The target is dUTP diphosphatase from bacteria.

Target sequence: MFKLRFAEGCEPAYMTEHSAAADLVAREAALLPPGKVVLVPAGVWIDSVEWAQVPTGFLPELQVRARSGLARKASISLANGIGTIDADYRDEVGVLLINHGEEAFIINQGDRLAQMVLNLVARIPGLPVGGERKGGFGSTLVSTPSSMMDIRESGNI

Starting nanobody, numbered sequentially along the chain: QVQLVESGGGLVQAGGSLRLSCAASGLTLDIEFMAWFRRAPGKEREFVAAIDVESGKTYYADSVKGRFTISRDHAKNTVSLQMNSLRPEDTAVYYCAALSEIYVRGARFRVLLYYWGQGTRVTVSA

Folding the sequences together gives this model.
């Protein structure tokens, strides 16, 4: 259905045969200061969608969901609740984390940050439909080079 | 635009010390944290130390606690990393980072972004 691509060490895995979600890991280290929102790259991309495999009347999506271990032990949650990754999204999947604690949280490369599910959704009939999706976060984020994901490599800006 | 320039890297024997410096310049972003990360050969970048610019509170990776000290000179807009009791495993390219919030969609959404320096190489010989 989705054809995915992964950075080395970032291929999501199901923990057991009946796991509904695959674990996402941090592609790189990050500091989550208290009360701050940080986007952590997960090393996952959608390369294409095999539309012939999508049931009529549905759209596929990837959802990024919180891990209960982070919420309980470190007061870390997803800042956006559930990350919705539309079928036309082509940038690196990121995990948008908020630290509700009073201490900074250190993320190491390879740490399990969140979990990802494949979901089929039925669009509400009759609602207006816009044009092609532009990258980034939020429904109207149009950003190149203002994309948060691209700034990390431009240390000279 | 924030420009970060690291300096102070070099070759040192195990047990020795180095002091890294990072100068921030450019557009007036409200920098909230300054940090050091490092990339050892064949590995991904890892966290080393950070300082909250306003409060002065410091954070360290476990591997460097007690050996490294991060500090900031407000008058010179610089951050320093004093590295003592160096070990061969501390060999890496050290990167300075500045963490600043940006407002997306007219301040309806805030994300802390990383601004990176070019890196300075530290080699610790046995």
């Amino acid at each position: 259905m989705f054809k995915l691509r992964f950075a080395e060490g970032c291929e999501p895995a199901y923990m057991t045969e009946h796991s509904a979600a695959a674990d996402l890991v941090a592609r790189e280290a990050a500091l989550l200061p208290p009360g701050k929102v940080v986007l952590v790259p997960a090393g996952v991309w959608i390369d294409s969608v095999e539309w012939a495999q999508v049931p009529t009347g549905f759209l596929p999506e990837l959802q990024v969901r919180a891990r209960s271990g982070l919420a309980r032990k470190a007061s870390i949650s997803l800042a956006n609740g559930i990350g919705t990754i539309d079928a036309d999204y082509r940038d690196e999947v990121g995990v948008l984390l908020i630290n509700h604690g009073e201490e900074a949280f250190i993320i190491n490369q390879g740490d399990r940050l969140a979990q990802m599910v494949l979901n089929l959704v039925a669009r509400i009939p009759g609602l207006p439909v816009g044009g092609e999706r532009k990258g980034g976060f939020g429904s109207t984020l149009v950003s190149t080079p203002s994309s948060m994901m691209d700034i990390r490599e431009s240390g000279n800006i | 635009q924030v420009q970060l320039v690291e300096s102070g890297g070099g070759l040192v024997q195990a047990g020795g010390s180095l002091r890294l410096s990072c100068a921030a310049s450019g557009l007036t972003l409200d920098i909230e944290f300054m940090a050091w990360f490092r990339r050892a050969p064949g590995k991904e970048r890892e966290f080393v130390a950070a300082i909250d610019v306003e409060s002065g509170k410091t954070y360290y990776a476990d591997s460097v606690k007690g050996r490294f000290t991060i500090s900031r000179d407000h008058a010179k807009n610089t951050v320093s990393l004093q590295m003592n009791s160096l070990r061969p495993e501390d060999t890496a390219v050290y990167y300075c980072a500045a963490l600043s919030e940006i407002y997306v969609r007219g301040a309806r959404f805030r994300v802390l972004l990383y601004y990176w320096g070019q890196g300075t190489r530290v080699t610790v010989s046995a």

All structures and binding effects here are computed rather than measured, and may be mistaken.

The first mutant is K57->R/L99->I: predicted binding deteriorates versus the starting nanobody, which remains the baseline. In CDR2, R57 forms a salt bridge with target E103, where lysine only grazed target E102. In CDR3, I99 loses leucine's light touch on target P33, and as the pose shifts, binder V111 leaves target L96. The new charge pair seems not to repay the lost packing.

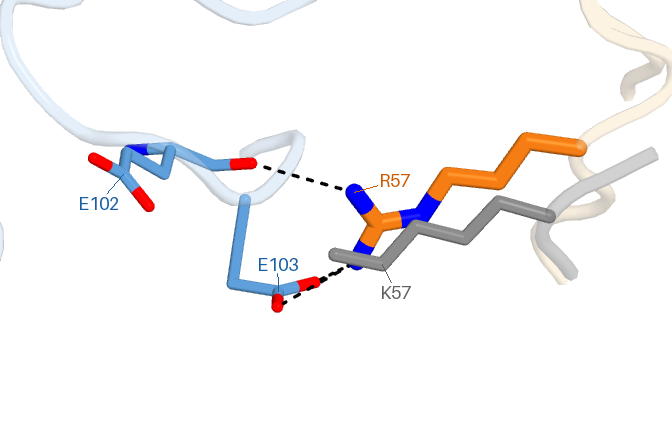
K57->R beside target E102 and E103, with the old side chain gray, the new one orange and target residues blue. These views use one predicted model apiece and draw its polar contacts as dashes; some don't hold up in repeat predictions, and the text doesn't count them.

Modelling V111->F/L112->E against the target places it below the baseline. These CDR3 positions originally cover target P33, K36, V37, V38 and L96. F111 finds no stable contact, while E112 keeps only K36, adding a salt bridge but losing the backbone hydrogen bond to V37. Bulk and charge probably suit this largely nonpolar patch poorly.

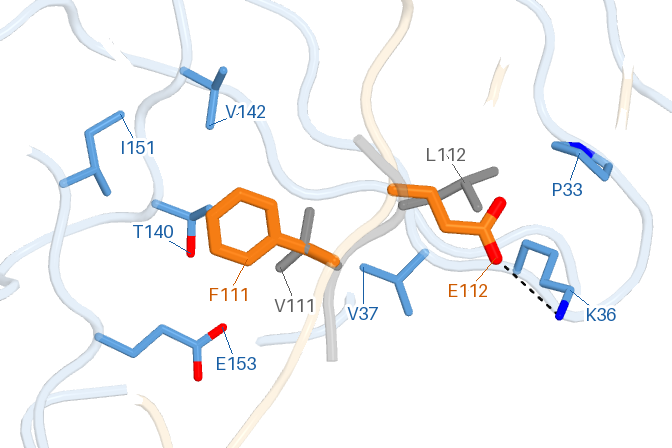
V111->F/L112->E with target residues including P33, K36 and V37.

When L112->G/L113->V is introduced into the baseline, predicted binding is essentially unchanged. Glycine gives up leucine's packing, but its backbone hydrogen-bonds to both V37 and L39 of the target strand. V113 also packs on L39, and binder L99 settles against target P33 and V38. These gains may offset the missing side chain. A tie is not carried forward.

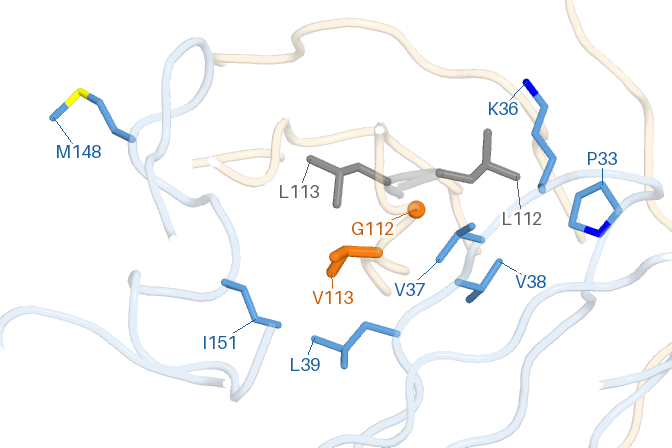
L112->G/L113->V with target P33 and K36 through L39 among the residues shown.

Against the baseline, the R110->Y mutant ties on predicted affinity. Both side chains merely brush target V37, which may be why trading a charge for a ring at this CDR3 position matters little.

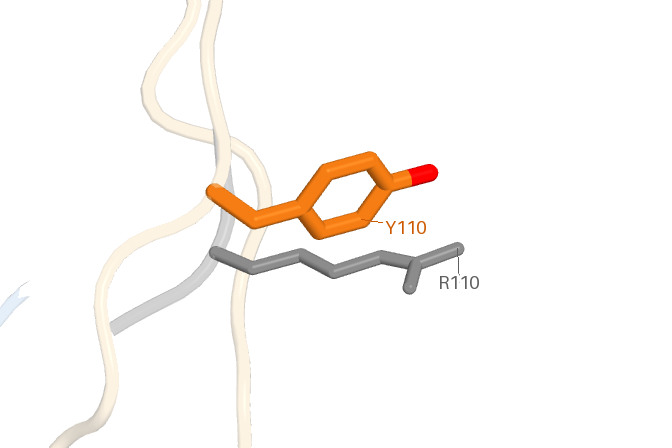
R110->Y, with no target residue near enough to draw.

The binder with F33->H/L99->S is predicted to underperform the baseline. H33 in CDR1 still rests on target P33, but S99 no longer reaches that proline. The shifted pose adds hydrogen bonds from the framework to target N108 and Q109, apparently without compensating. A proline ring offers a nonpolar face, so either polar replacement could be costly.

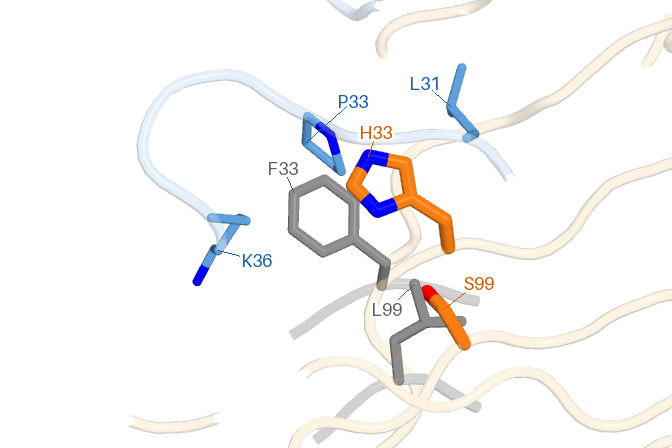
F33->H/L99->S with target L31, P33 and K36.

The binder is altered by E32->L/L113->I, and its modelled grip stays as it was. L32 in CDR1 replaces a salt bridge to target K36 with packing on the same lysine, whose long hydrocarbon stem can accept a nonpolar neighbor. I113 skims target I151, where leucine had no stable partner. New packing by binder F33 and L99 on target L31 may help balance the exchange.

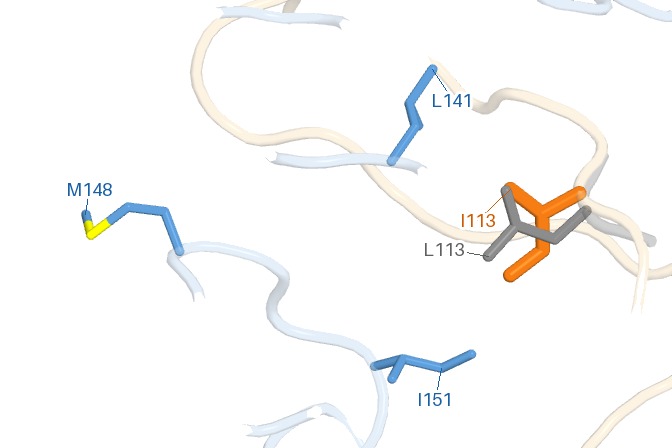
L113->I with target L141, M148 and I151.

Next is L112->K/Y114->N: computed binding falls relative to the baseline. K112 pairs with the target strand's backbone and packs on V38, but lets go of P33 and K36. N114 retains tyrosine's hydrogen bond to the backbone of target L31 and adds packing on A30. Despite some gains elsewhere, framework F37, E44 and F47 lose their packing on target A30, Q109 and L31, respectively. These losses may explain the decline, though neither mutation can be singled out.

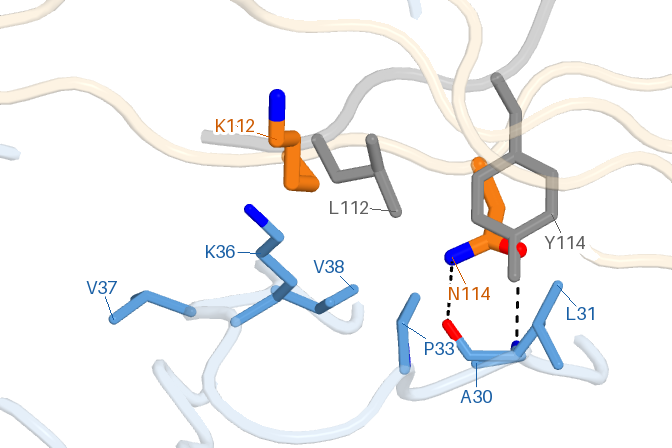
L112->K/Y114->N with target A30, L31, P33 and K36 through V38.

Evaluating L113->F/Y114->R puts its predicted binding far below the baseline. Originally, L113 has no lasting contact and Y114 hydrogen-bonds to the backbone of target L31. The mutant cannot be placed reliably on the target, so there are no new contacts to explain the drop.

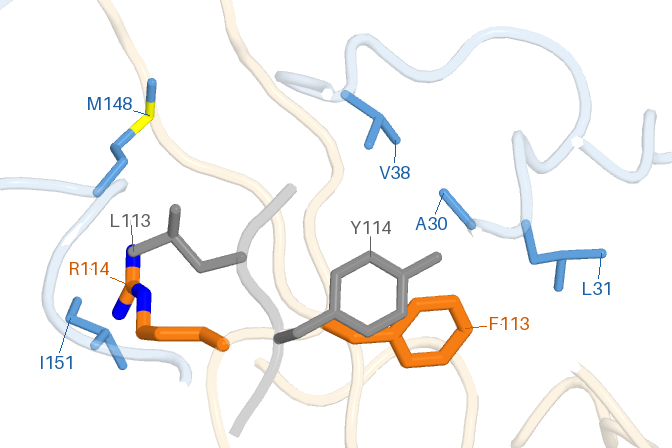
L113->F/Y114->R laid onto the baseline pose, with target A30, L31, V38, M148 and I151.

When D30->I/S100->V is introduced, predicted binding improves greatly, and this mutant becomes the baseline. Neither position 30 in CDR1 nor 100 in CDR3 holds a stable target contact, before or after. In the shifted pose, binder L99 packs on target P33 and V38, and L112 adds a backbone hydrogen bond to target L39 while leaving P33. Binder E101 loses its salt bridge to target K36. Beta-branched residues favor extended backbones, so the mutations may shape the loops to fit the target strand, although their separate effects are unknown.

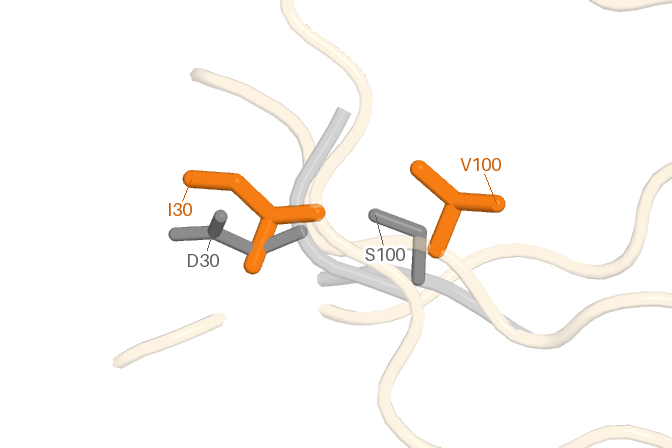
D30->I/S100->V, with the preceding binder laid onto the mutant's pose and no target residue near enough to draw.

Against this baseline, the I102->K/R105->F mutant loses heavily on predicted affinity. In CDR3, K102 packs on target M149, where isoleucine grazed L39, and F105 brushes target L96, where arginine had no stable partner. Binder E101 regains its salt bridge, but L99 comes off target P33 and V38, and F109 off target V37. Losing this nonpolar packing plausibly outweighs the new contacts.

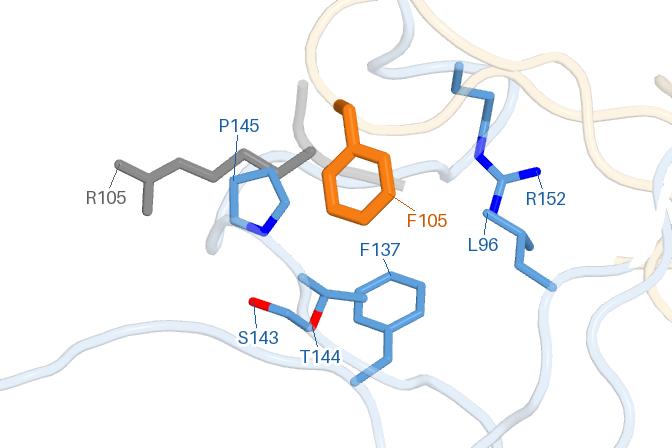
R105->F with target residues including L96, F137 and R152.

The binder with V104->I matches the baseline in computed binding. The longer CDR3 side chain packs on target I157, whereas valine only skimmed I151. Meanwhile, framework W116 leaves target A29, so gain and loss may cancel.

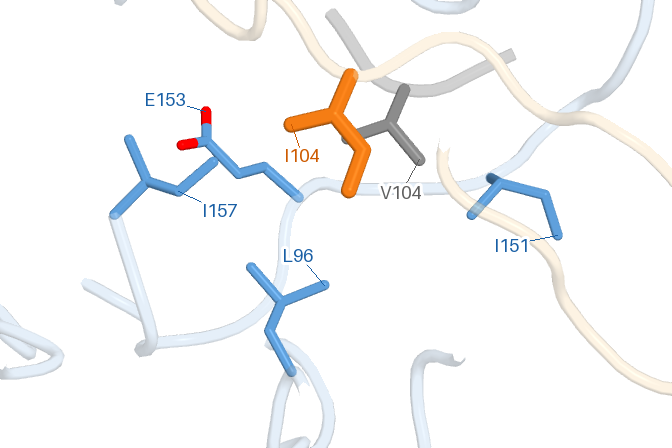
V104->I with target L96, I151, E153 and I157.

The mutation L113->E leaves the binder's expected grip about the same. In the current baseline, L113 packs on target L39 and M148, while glutamate only grazes target L39 and R152. Binder F33 and Y59 gain packing on target K36 and P34, respectively, and W116 leaves target A29. Leucine's packing thus appears replaceable.

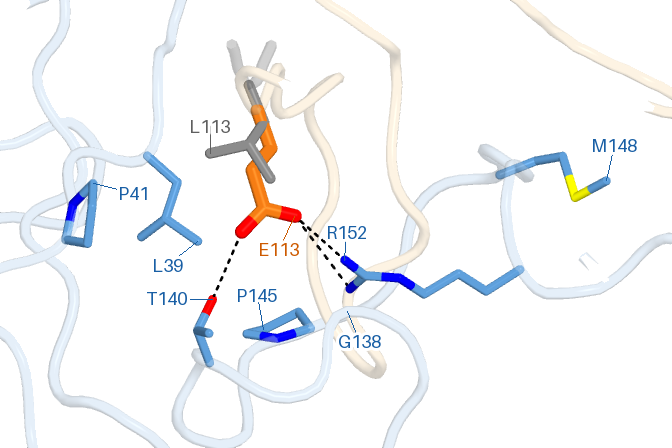
L113->E with target residues including L39, M148 and R152.

With L113->I, predicted binding holds steady versus the baseline. Isoleucine keeps target L39 but not M148. Binder F33, Y59 and W116 change contacts as they do with glutamate, and Y114 loses packing on target L31. That such different side chains both tie suggests a tolerant position.

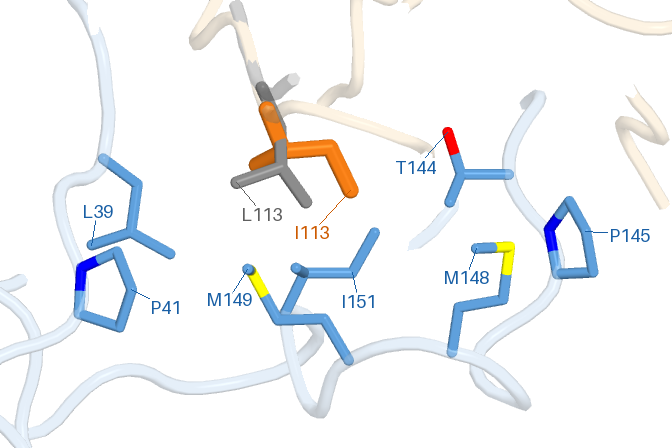
L113->I with target residues including L39, P41 and M148.

Modelling A50->V/L112->F places it below the baseline. V50 in CDR2 packs on target L31, which alanine hardly reached. F112 preserves leucine's packing on target K36 and its backbone hydrogen bonds to V37 and L39. The contacts offer no clear reason for the decline.

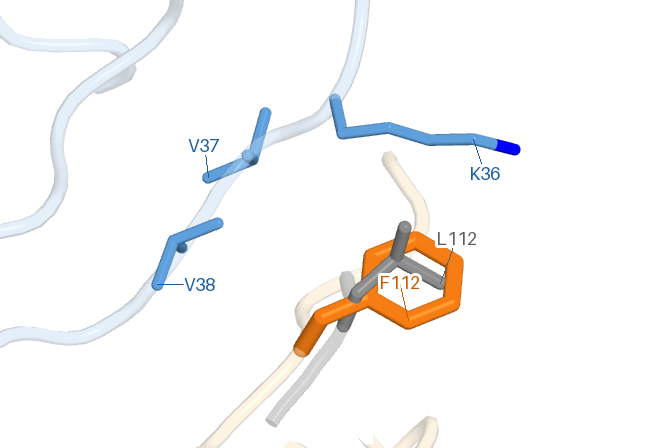
L112->F with target K36, V37 and V38.

When A50->V/V104->I is introduced into the baseline, computed binding is left essentially unchanged. V50 again firms up the contact with target L31, and I104 trades a light touch on target I151 for packing on F137. Since V104->I also ties alone, A50->V looks neutral, making F112 the likelier cause of the previous mutant's decline.

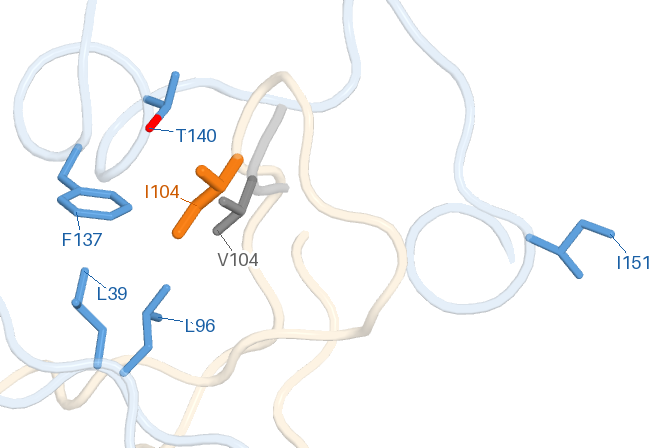
V104->I with target L39, L96, F137, T140 and I151.

Against the baseline, the L113->R mutant wins on predicted affinity and is carried forward. Arginine only brushes target L39, giving up leucine's packing there and on M148. Binder F33 and Y59 gain contacts with target K36 and P34, and binder R110 no longer sits near the like charge of K36. That could relieve repulsion, but the same changes accompany the tie of A50->V/V104->I, so they do not fully explain arginine's advantage.

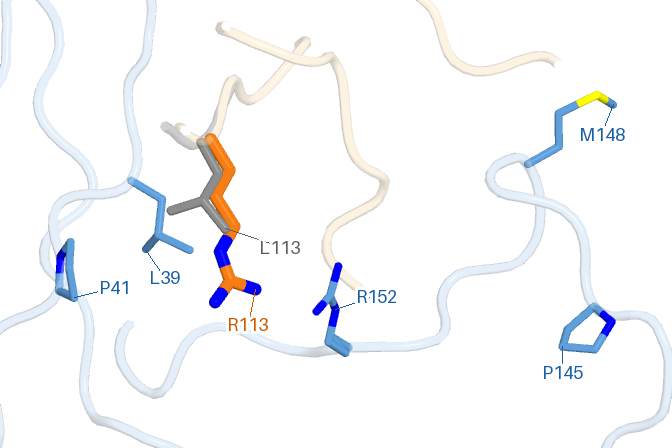
L113->R with target L39, P41, P145, M148 and R152.

The best design of the series carries D30->I/S100->V/L113->R. It is predicted to bind far better than the start, with a confidently modelled interface.

Its sequence: QVQLVESGGGLVQAGGSLRLSCAASGLTLIIEFMAWFRRAPGKEREFVAAIDVESGKTYYADSVKGRFTISRDHAKNTVSLQMNSLRPEDTAVYYCAALVEIYVRGARFRVLRYYWGQGTRVTVSA

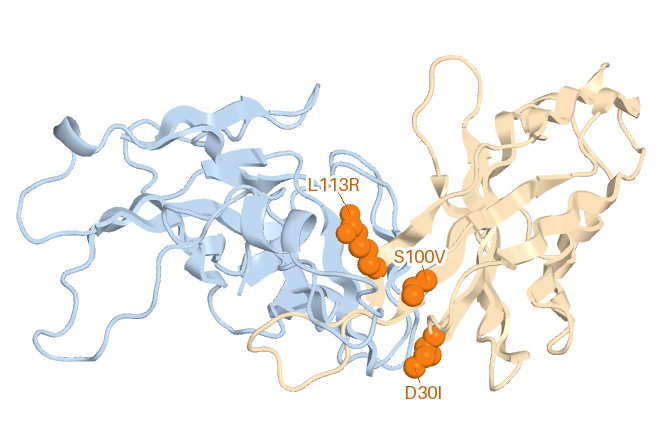
The whole final complex, with the target pale blue, the binder pale orange and side chains that differ from the start as orange spheres.

The predictions favor a binder that pairs its CDR3 backbone with the target strand at V37 and L39 and covers the surrounding nonpolar surface. Binder L112 makes that pairing, while hydrophobic L99, F109 and V111 cover target P33, V37, V38, A79 and L96. Aromatic F33, F37, F47, Y59 and Y114 pack along the target stretch from A29 to P34, with Y114 also hydrogen-bonding to its backbone. Binder E32 and R105 form salt bridges to target K36 and E153, and framework E44 and W116 hydrogen-bond to target Q109 and E28.

Beyond these contacts, the predictions favor binder I30 and V100 together, and arginine at 113, while positions 104 and 110 tolerate the replacements tried. They argue against trading nonpolar packing for salt bridges, replacing L99 or Y114, putting a ring at 111, putting a ring or charge at 112, and combining K102 with F105. Each of these cautions rests on paired mutations, so blame for any one residue remains tentative.